# Side-chain chemistry of a minibinder against a YhcG N-terminal domain

A protein surface that mixes aromatic and aliphatic side chains with amides and arginines poses a double problem: a binder must shield the nonpolar groups from water without leaving the polar ones buried and unpaired. A largely helical site of this kind, on the YhcG N-terminal domain-containing protein of Variovorax sp. PBS-H4, was the target of a 91-residue minibinder. All structures and binding outcomes were computed by a model, not measured.

Target sequence: MATRKSPVSRKSQKPIGAQALVDDIRSLIADARLHVATTANATLTLLYWRVGQRIRTEVLGGDRAEYGEQIVVTLSRQLSAEHGSGFSDKNLRRMIQFAEVFPDEKIFAHRLCFSYEP

Starting binder: EEFDFNSIPLSEKQRKSLKKVLILMKKKYKSFTQKDDDTVVLEKKNGEKFEISAETFEKLIKLFVSWGISGDEMNEFFVERVLAFAIEVNQ

The starting design met the target mainly through its second and third helices. In each round, mutations were made in the binder and compared with the parent, the best design up to that point.

## 1. Binder positions 59 and 72

Lys59 to Met, combined with Asp72 to Ser, underperformed the starting design in silico. In the parent, Lys59 of helix 2 lay against the target's Val101 and Phe102, and Asp72, in a loop, formed a salt bridge with the target's Arg94. Serine lacks the charge for such a bridge, but the model could not place the variant reliably, and neither mutation could be singled out.

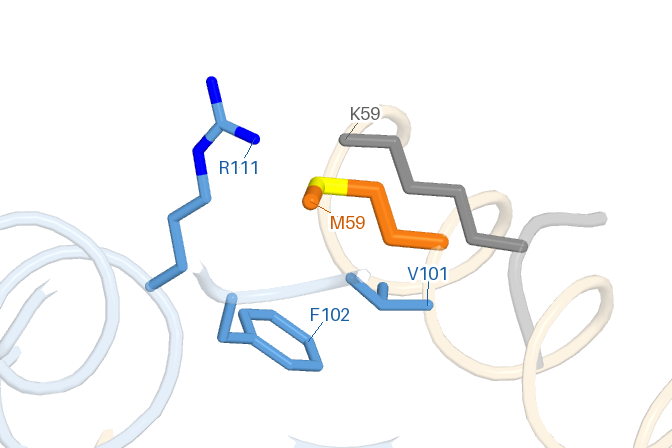
Lys59 to Met near target Val101, Phe102 and Arg111, with the old side chain gray, the new one orange and target residues blue. Each close-up shows one of several predicted models, with close polar atoms joined by dashes; the description keeps to bonds found in a majority of the models.

## 2. Binder position 59

Lys59 to Met alone also made the design less likely to bind, by the model. Again no dependable binding geometry emerged. Methionine might seem a natural partner for the target's Val101 and Phe102, but lysine offers its own hydrocarbon stem, capped by a charge that can remain in water. That combination may suit this position better, and the starting design remained the parent.

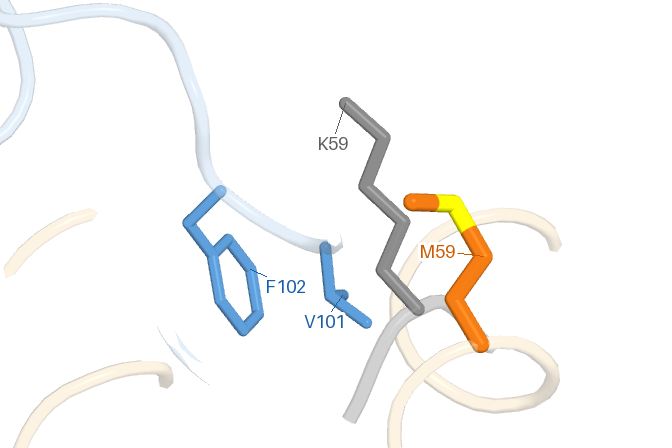
Lys59 to Met beside target Val101 and Phe102.

## 3. Binder positions 77, 78 and 81

Three mutations in helix 3, Phe77 to Leu, Phe78 to Trp and Arg81 to Gly, together outperformed the parent in silico and were carried forward. Phe78 had rested on the target's Tyr48, Asn91 and Met95. Trp78 lay against Tyr48, Arg94, Met95 and Phe98 and hydrogen-bonded to Asn91, consistent with an indole's broader face and its NH donor. Gly81 gave up the arginine's hydrogen bonds to target Asn41, while Leu77 grazed Asn41 where Phe77 had grazed Tyr48.

The binder also shifted. Its Phe85 gained the target's Phe98 and Phe102, while its Lys59 left Phe102 and its Leu63 left Phe98. The improvement could be credited only to the three mutations as a set.

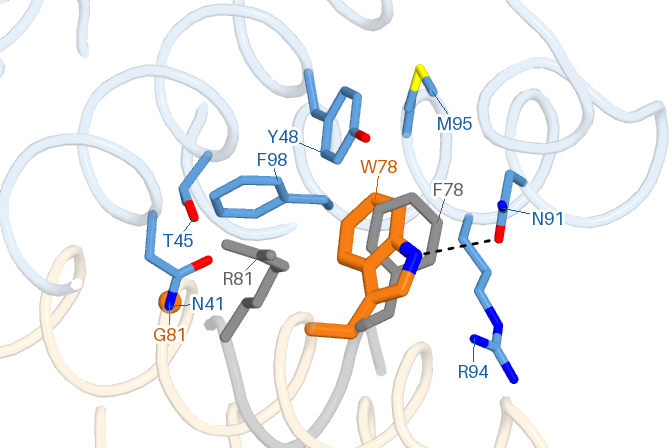
Phe78 to Trp and Arg81 to Gly, with target Asn41, Tyr48, Asn91, Arg94, Met95 and Phe98.

## 4. Binder positions 63 and 82

With Leu63 to Lys and Val82 to Leu, the design was far less likely to bind, by the model, and both were discarded. Leu63 had contacted the target's Gln97 and Val101, and Val82 its Phe98. The variant had no reliable placement. A charge brought onto nonpolar surface, or crowding against Phe98, could have been responsible.

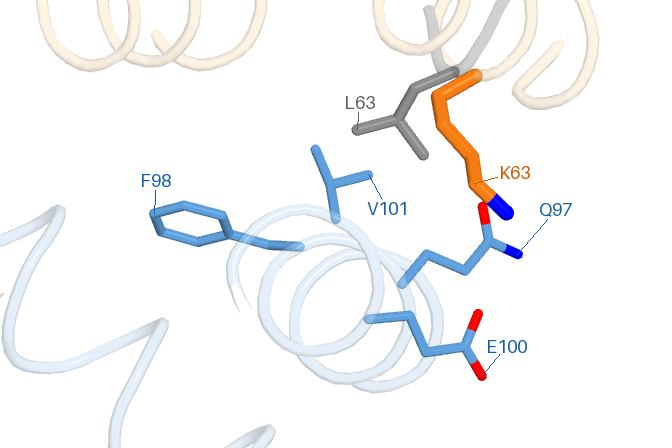
Leu63 to Lys, with target Gln97, Phe98, Glu100 and Val101.

## 5. Binder positions 80 and 81

Glu80 to His with Gly81 to Tyr underperformed in silico and was not kept. His80 lost the glutamate's marginal contact with target Asn41. Tyr81 lay against Asn41 and Thr45, which glycine had only brushed, and hydrogen-bonded to Asn41. These added contacts did not explain the decline, although a bulky ring may have hindered the helix's close approach.

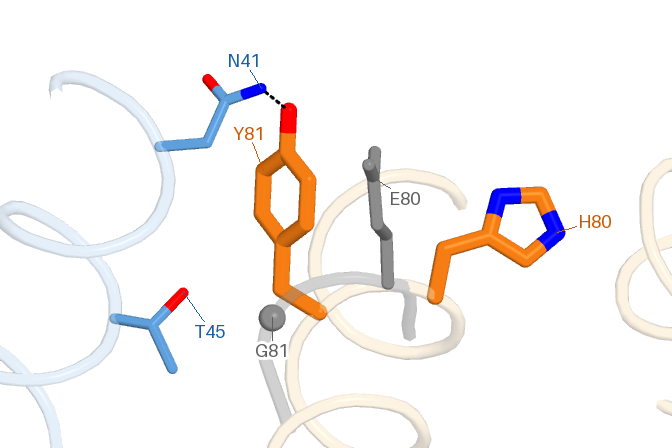
Gly81 to Tyr and Glu80 to His near target Asn41 and Thr45.

## 6. Binder position 78

Trp78 to Leu left the binder less likely to bind, by the model. Leucine reached only the target's Tyr48, losing Arg94, Met95, Phe98 and the hydrogen bond to Asn91. Renewed contacts from binder Leu63 and Trp67 did not compensate. This single mutation suggested that the position needed the indole's size, its donor or both, and tryptophan stayed.

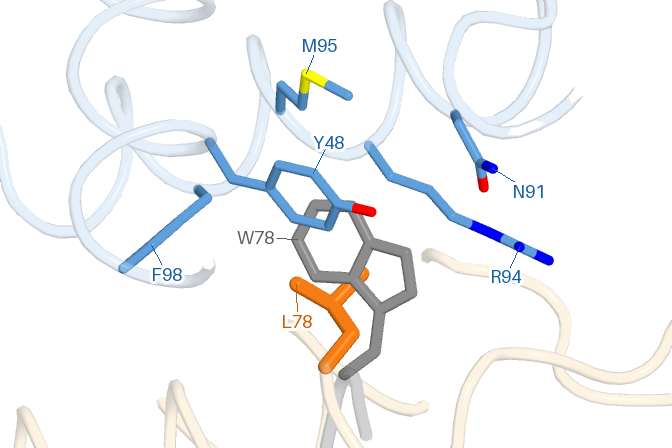
Trp78 to Leu among target Tyr48, Asn91, Arg94, Met95 and Phe98.

## 7. Binder positions 60, 80 and 88

The combination of Leu60 to Phe, Glu80 to Arg and Glu88 to Asp underperformed in silico, so the parent stood. Asp88 preserved the salt bridge to target Arg111, and Arg80 was as peripheral to Asn41 as glutamate had been. Phe60, however, only skimmed the target's Phe102, on which leucine had rested. Binder Thr56 and Phe85 also lost that ring, although Lys59 regained it. Poorer packing around Phe102 was a plausible cause.

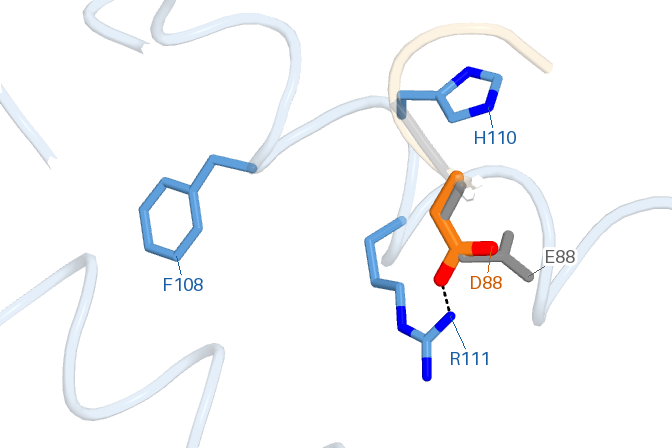
Glu88 to Asp, with target Phe108, His110 and Arg111.

## 8. Binder position 90

Asn90 to Glu, near the end of helix 3, outperformed the parent in silico and was adopted. Neither residue touched the target persistently, and binder Val89 lost its contact with target Ile107, so the contacts did not account for the gain. Longer-range electrostatics or glutamate's greater helix propensity may have contributed.

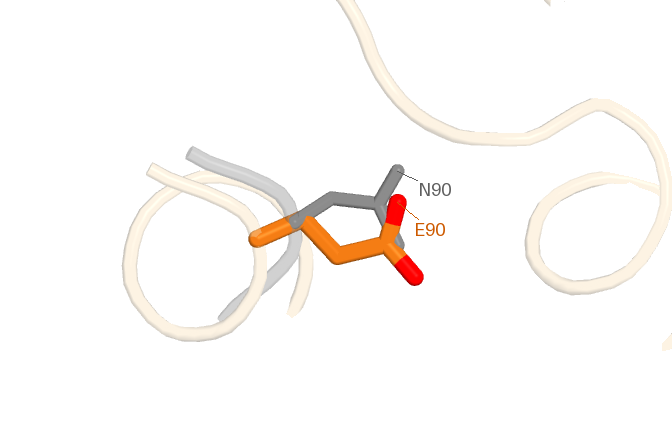
Asn90 to Glu, with no target residue close enough to be drawn.

## 9. Binder position 74

By the model, Met74 to Ala made binding more likely, and this variant became the parent. Met74 had touched target Asn91 in the starting design but no longer had a stable partner, nor did alanine find one. Elsewhere, the backbone of binder Leu77 gained a hydrogen bond to target Asn41, and binder Phe85 and Val89 settled on Ile107. A small, helix-favoring side chain may have let helix 3 seat better.

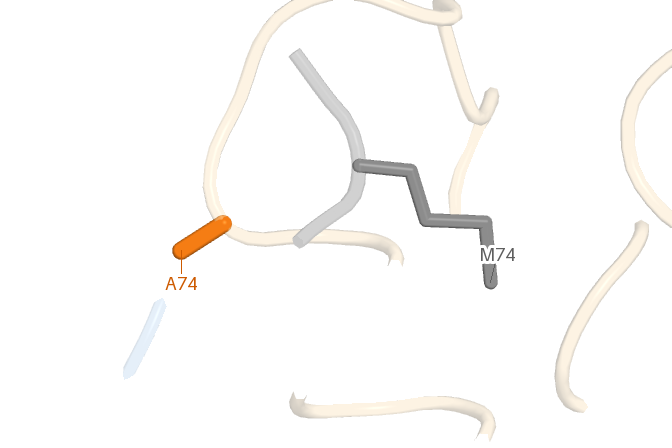
Met74 to Ala, with the old binder laid onto the new pose and no target residue close enough to be drawn.

## 10. Binder position 23

Ile23 to Lys, in helix 1, underperformed in silico and was dropped. Neither side chain engaged the target, yet binder Leu77 lost both its packing and its backbone hydrogen bond to target Asn41. The effect was presumably indirect, perhaps because a charge disturbed nonpolar packing within the binder.

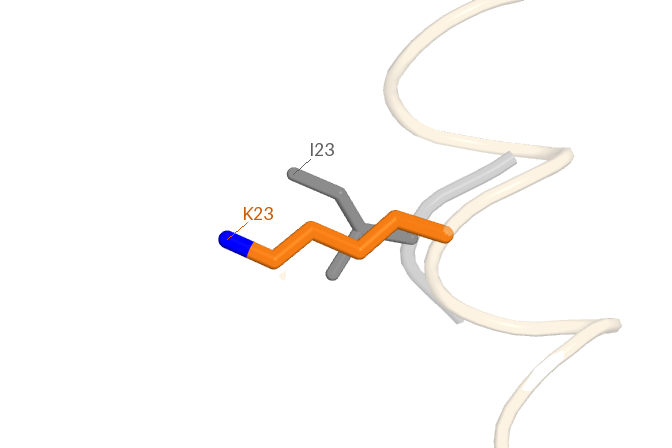
Ile23 to Lys, with no target residue close enough to be drawn.

## 11. Binder position 70

Ser70 to Glu left the design about as likely to bind as before, by the model. This loop position made no lasting target contact with either side chain, so the added charge apparently mattered little. The parent kept its serine.

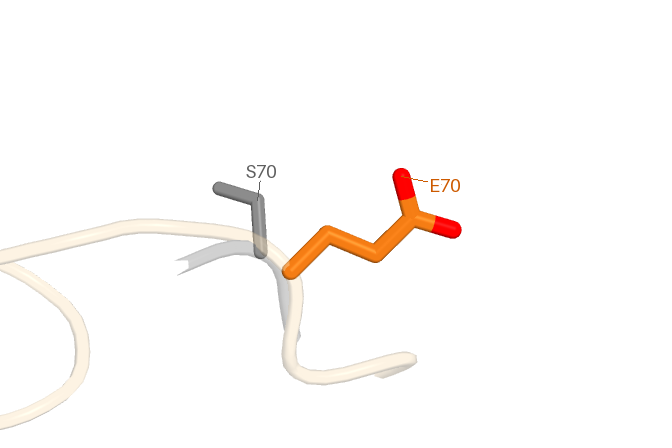
Ser70 to Glu, with no target residue close enough to be drawn.

## 12. Binder position 63

Leu63 to Phe underperformed in silico and was rejected. Leucine by then contacted only the target's Gln97, whereas phenylalanine also reached Phe98 and Val101. The wider contact did not explain the result; possibly the rigid ring fitted less comfortably between the two proteins.

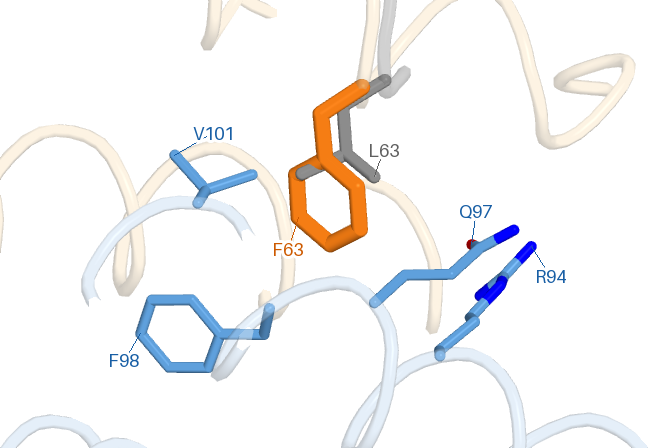
Leu63 to Phe, with target Arg94, Gln97, Phe98 and Val101.

## 13. Binder positions 84 and 88

Ala84 to Asn together with Glu88 to Met outperformed the parent in silico, and both were retained. Position 84 stayed clear of the target. Glu88 had already lost its salt bridge to target Arg111, and Met88 only brushed that residue. Removing an unpaired charge may have helped, but such sparse contacts established neither the cause nor which mutation mattered.

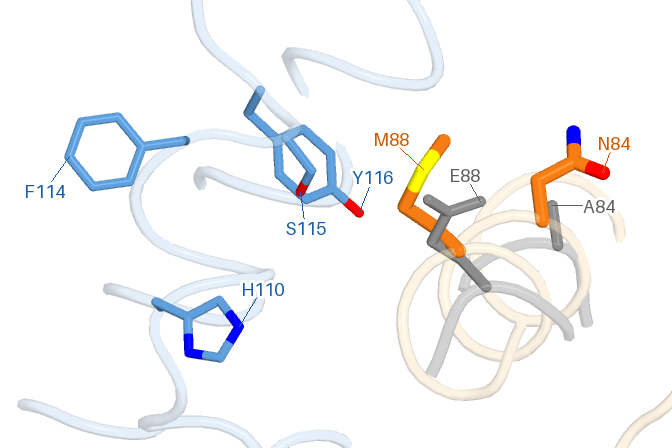
Glu88 to Met and Ala84 to Asn, with target His110, Phe114, Ser115 and Tyr116.

## 14. Binder positions 63, 75 and 89

A variant carrying Leu63 to Pro, Asn75 to Phe and Val89 to Asn underperformed by a wide margin in silico and was set aside. The model found no convincing placement for it. In the parent, these residues had respectively contacted the target's Gln97, hydrogen-bonded to Arg94 and rested on Ile107. Each mutation carried a chemical risk: proline disrupts helices, phenylalanine cannot replace an amide's hydrogen bond, and asparagine is a poor partner for isoleucine.

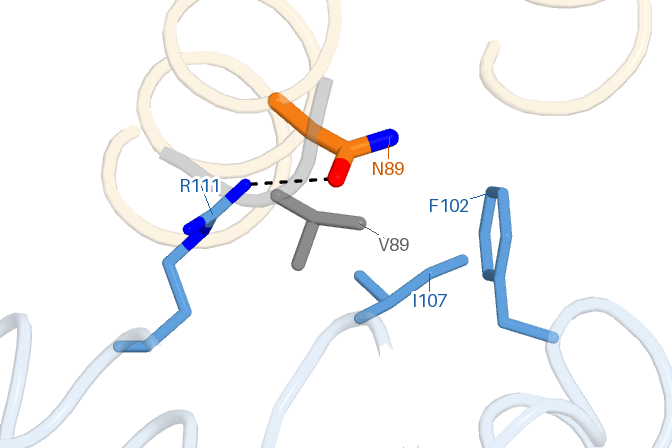
Val89 to Asn near target Phe102, Ile107 and Arg111.

## 15. Binder positions 1, 72 and 81

Glu1 to Met, Asp72 to Glu and Gly81 to Arg jointly made binding less likely, by the model, and none was kept. Positions 1 and 72 had no persistent target contact before or after. Arg81 lay against target Asn41 and made a backbone hydrogen bond to it, but binder Leu77 lost its own. Binder Thr56 left Phe102 and Phe85 left Trp49, while helix 2 recovered several starting contacts. The larger residue at 81 may have pushed the binder back toward its earlier placement.

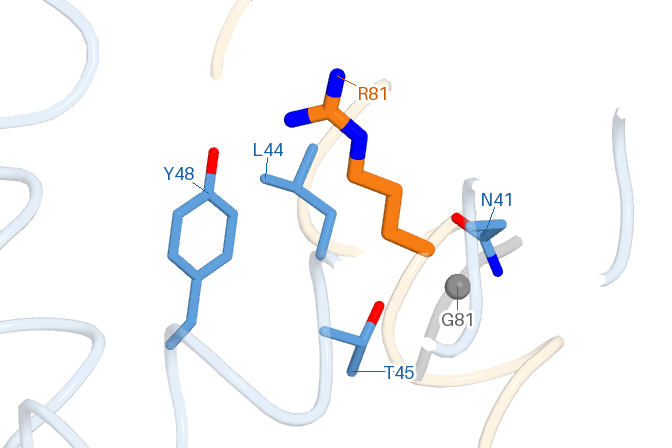
Gly81 to Arg, with target Asn41, Leu44, Thr45 and Tyr48.

## 16. Binder position 90

Glu90 to Val greatly underperformed in silico, and glutamate was kept. Neither residue held a target contact, but binder Lys59 lost Val101 and Leu77 lost its hydrogen bond to Asn41. Valine removes the charge and is less favorable in a helix. Either might have mattered, though local contacts did not explain so large a decline.

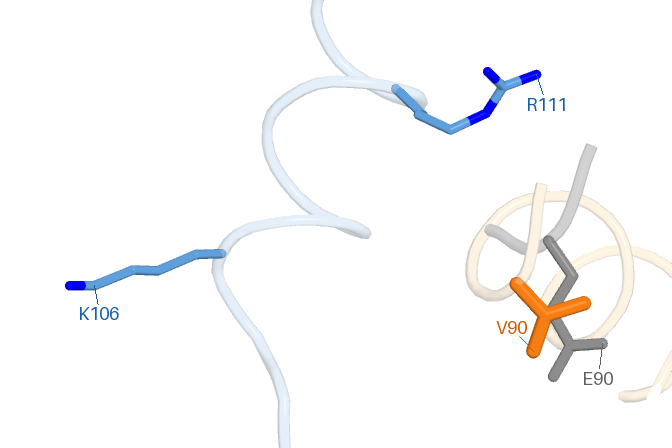
Glu90 to Val, with target Lys106 and Arg111.

## 17. Binder positions 56 and 90

After Thr56 to Ile and Glu90 to Tyr, the design was much less likely to bind, by the model. Ile56, in helix 2, contacted target Phe102 as threonine had. Tyr90, unlike glutamate, lay against Phe102 and Ile107, while binder Phe85 lost Trp49 and Phe102, and Ala86 also lost Phe102. Tyrosine may have displaced better-fitting partners, but its effect was not isolated. Both mutations were discarded.

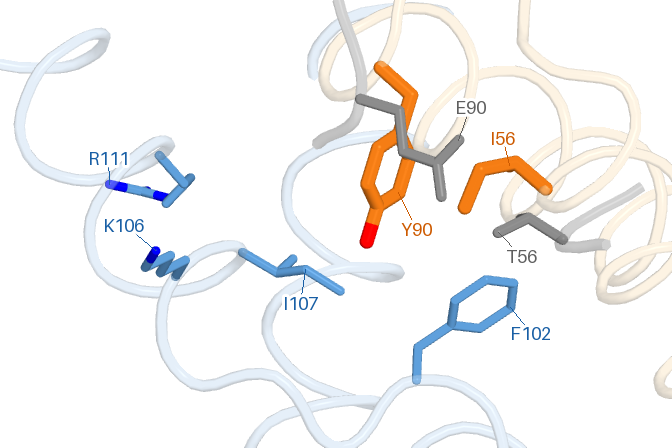
Glu90 to Tyr and Thr56 to Ile, with target Phe102, Lys106, Ile107 and Arg111.

## The resulting design and the preferences of the site

The best design came from round 13 and far outperformed the starting binder in silico, with a confidently predicted interface. It carried Met74 to Ala, Phe77 to Leu, Phe78 to Trp, Arg81 to Gly, Ala84 to Asn, Glu88 to Met and Asn90 to Glu.

Final binder: EEFDFNSIPLSEKQRKSLKKVLILMKKKYKSFTQKDDDTVVLEKKNGEKFEISAETFEKLIKLFVSWGISGDEANELWVEGVLNFAIMVEQ

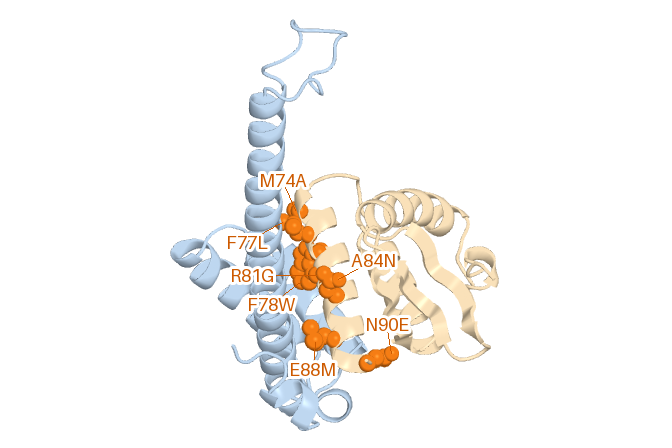
The final complex, with the target pale blue, the binder pale orange and side chains that differ from the start as orange spheres.

The predictions favored an interface built around two aromatic residues on binder helix 3. Trp78 covered the target's Tyr48, Arg94 and Met95 and hydrogen-bonded to Asn91, while Phe85 spanned Thr45, Trp49, Phe98, Phe102 and Ile107. Compact side chains filled in around them: binder Val82 on Phe98, Val89 on Ile107, and Thr56, Leu60 and Ala86 on Phe102. Along helix 2, Lys59 on Val101 was preferred to methionine, and Leu63 on Gln97 to phenylalanine. Further hydrogen bonds joined binder Trp67 to Gln97, Asn75 to Arg94 and the Leu77 backbone to Asn41, although their individual worth was not tested.

Outside these contacts, the model favored alanine at binder position 74, glutamate at 90 and, in combined mutations only, glycine at 81. The predictions argued against shrinking Trp78, replacing Ile23 with a charge, putting a hydrophobic residue at 90, or adding bulk at 63 or 81 merely to touch more of the target.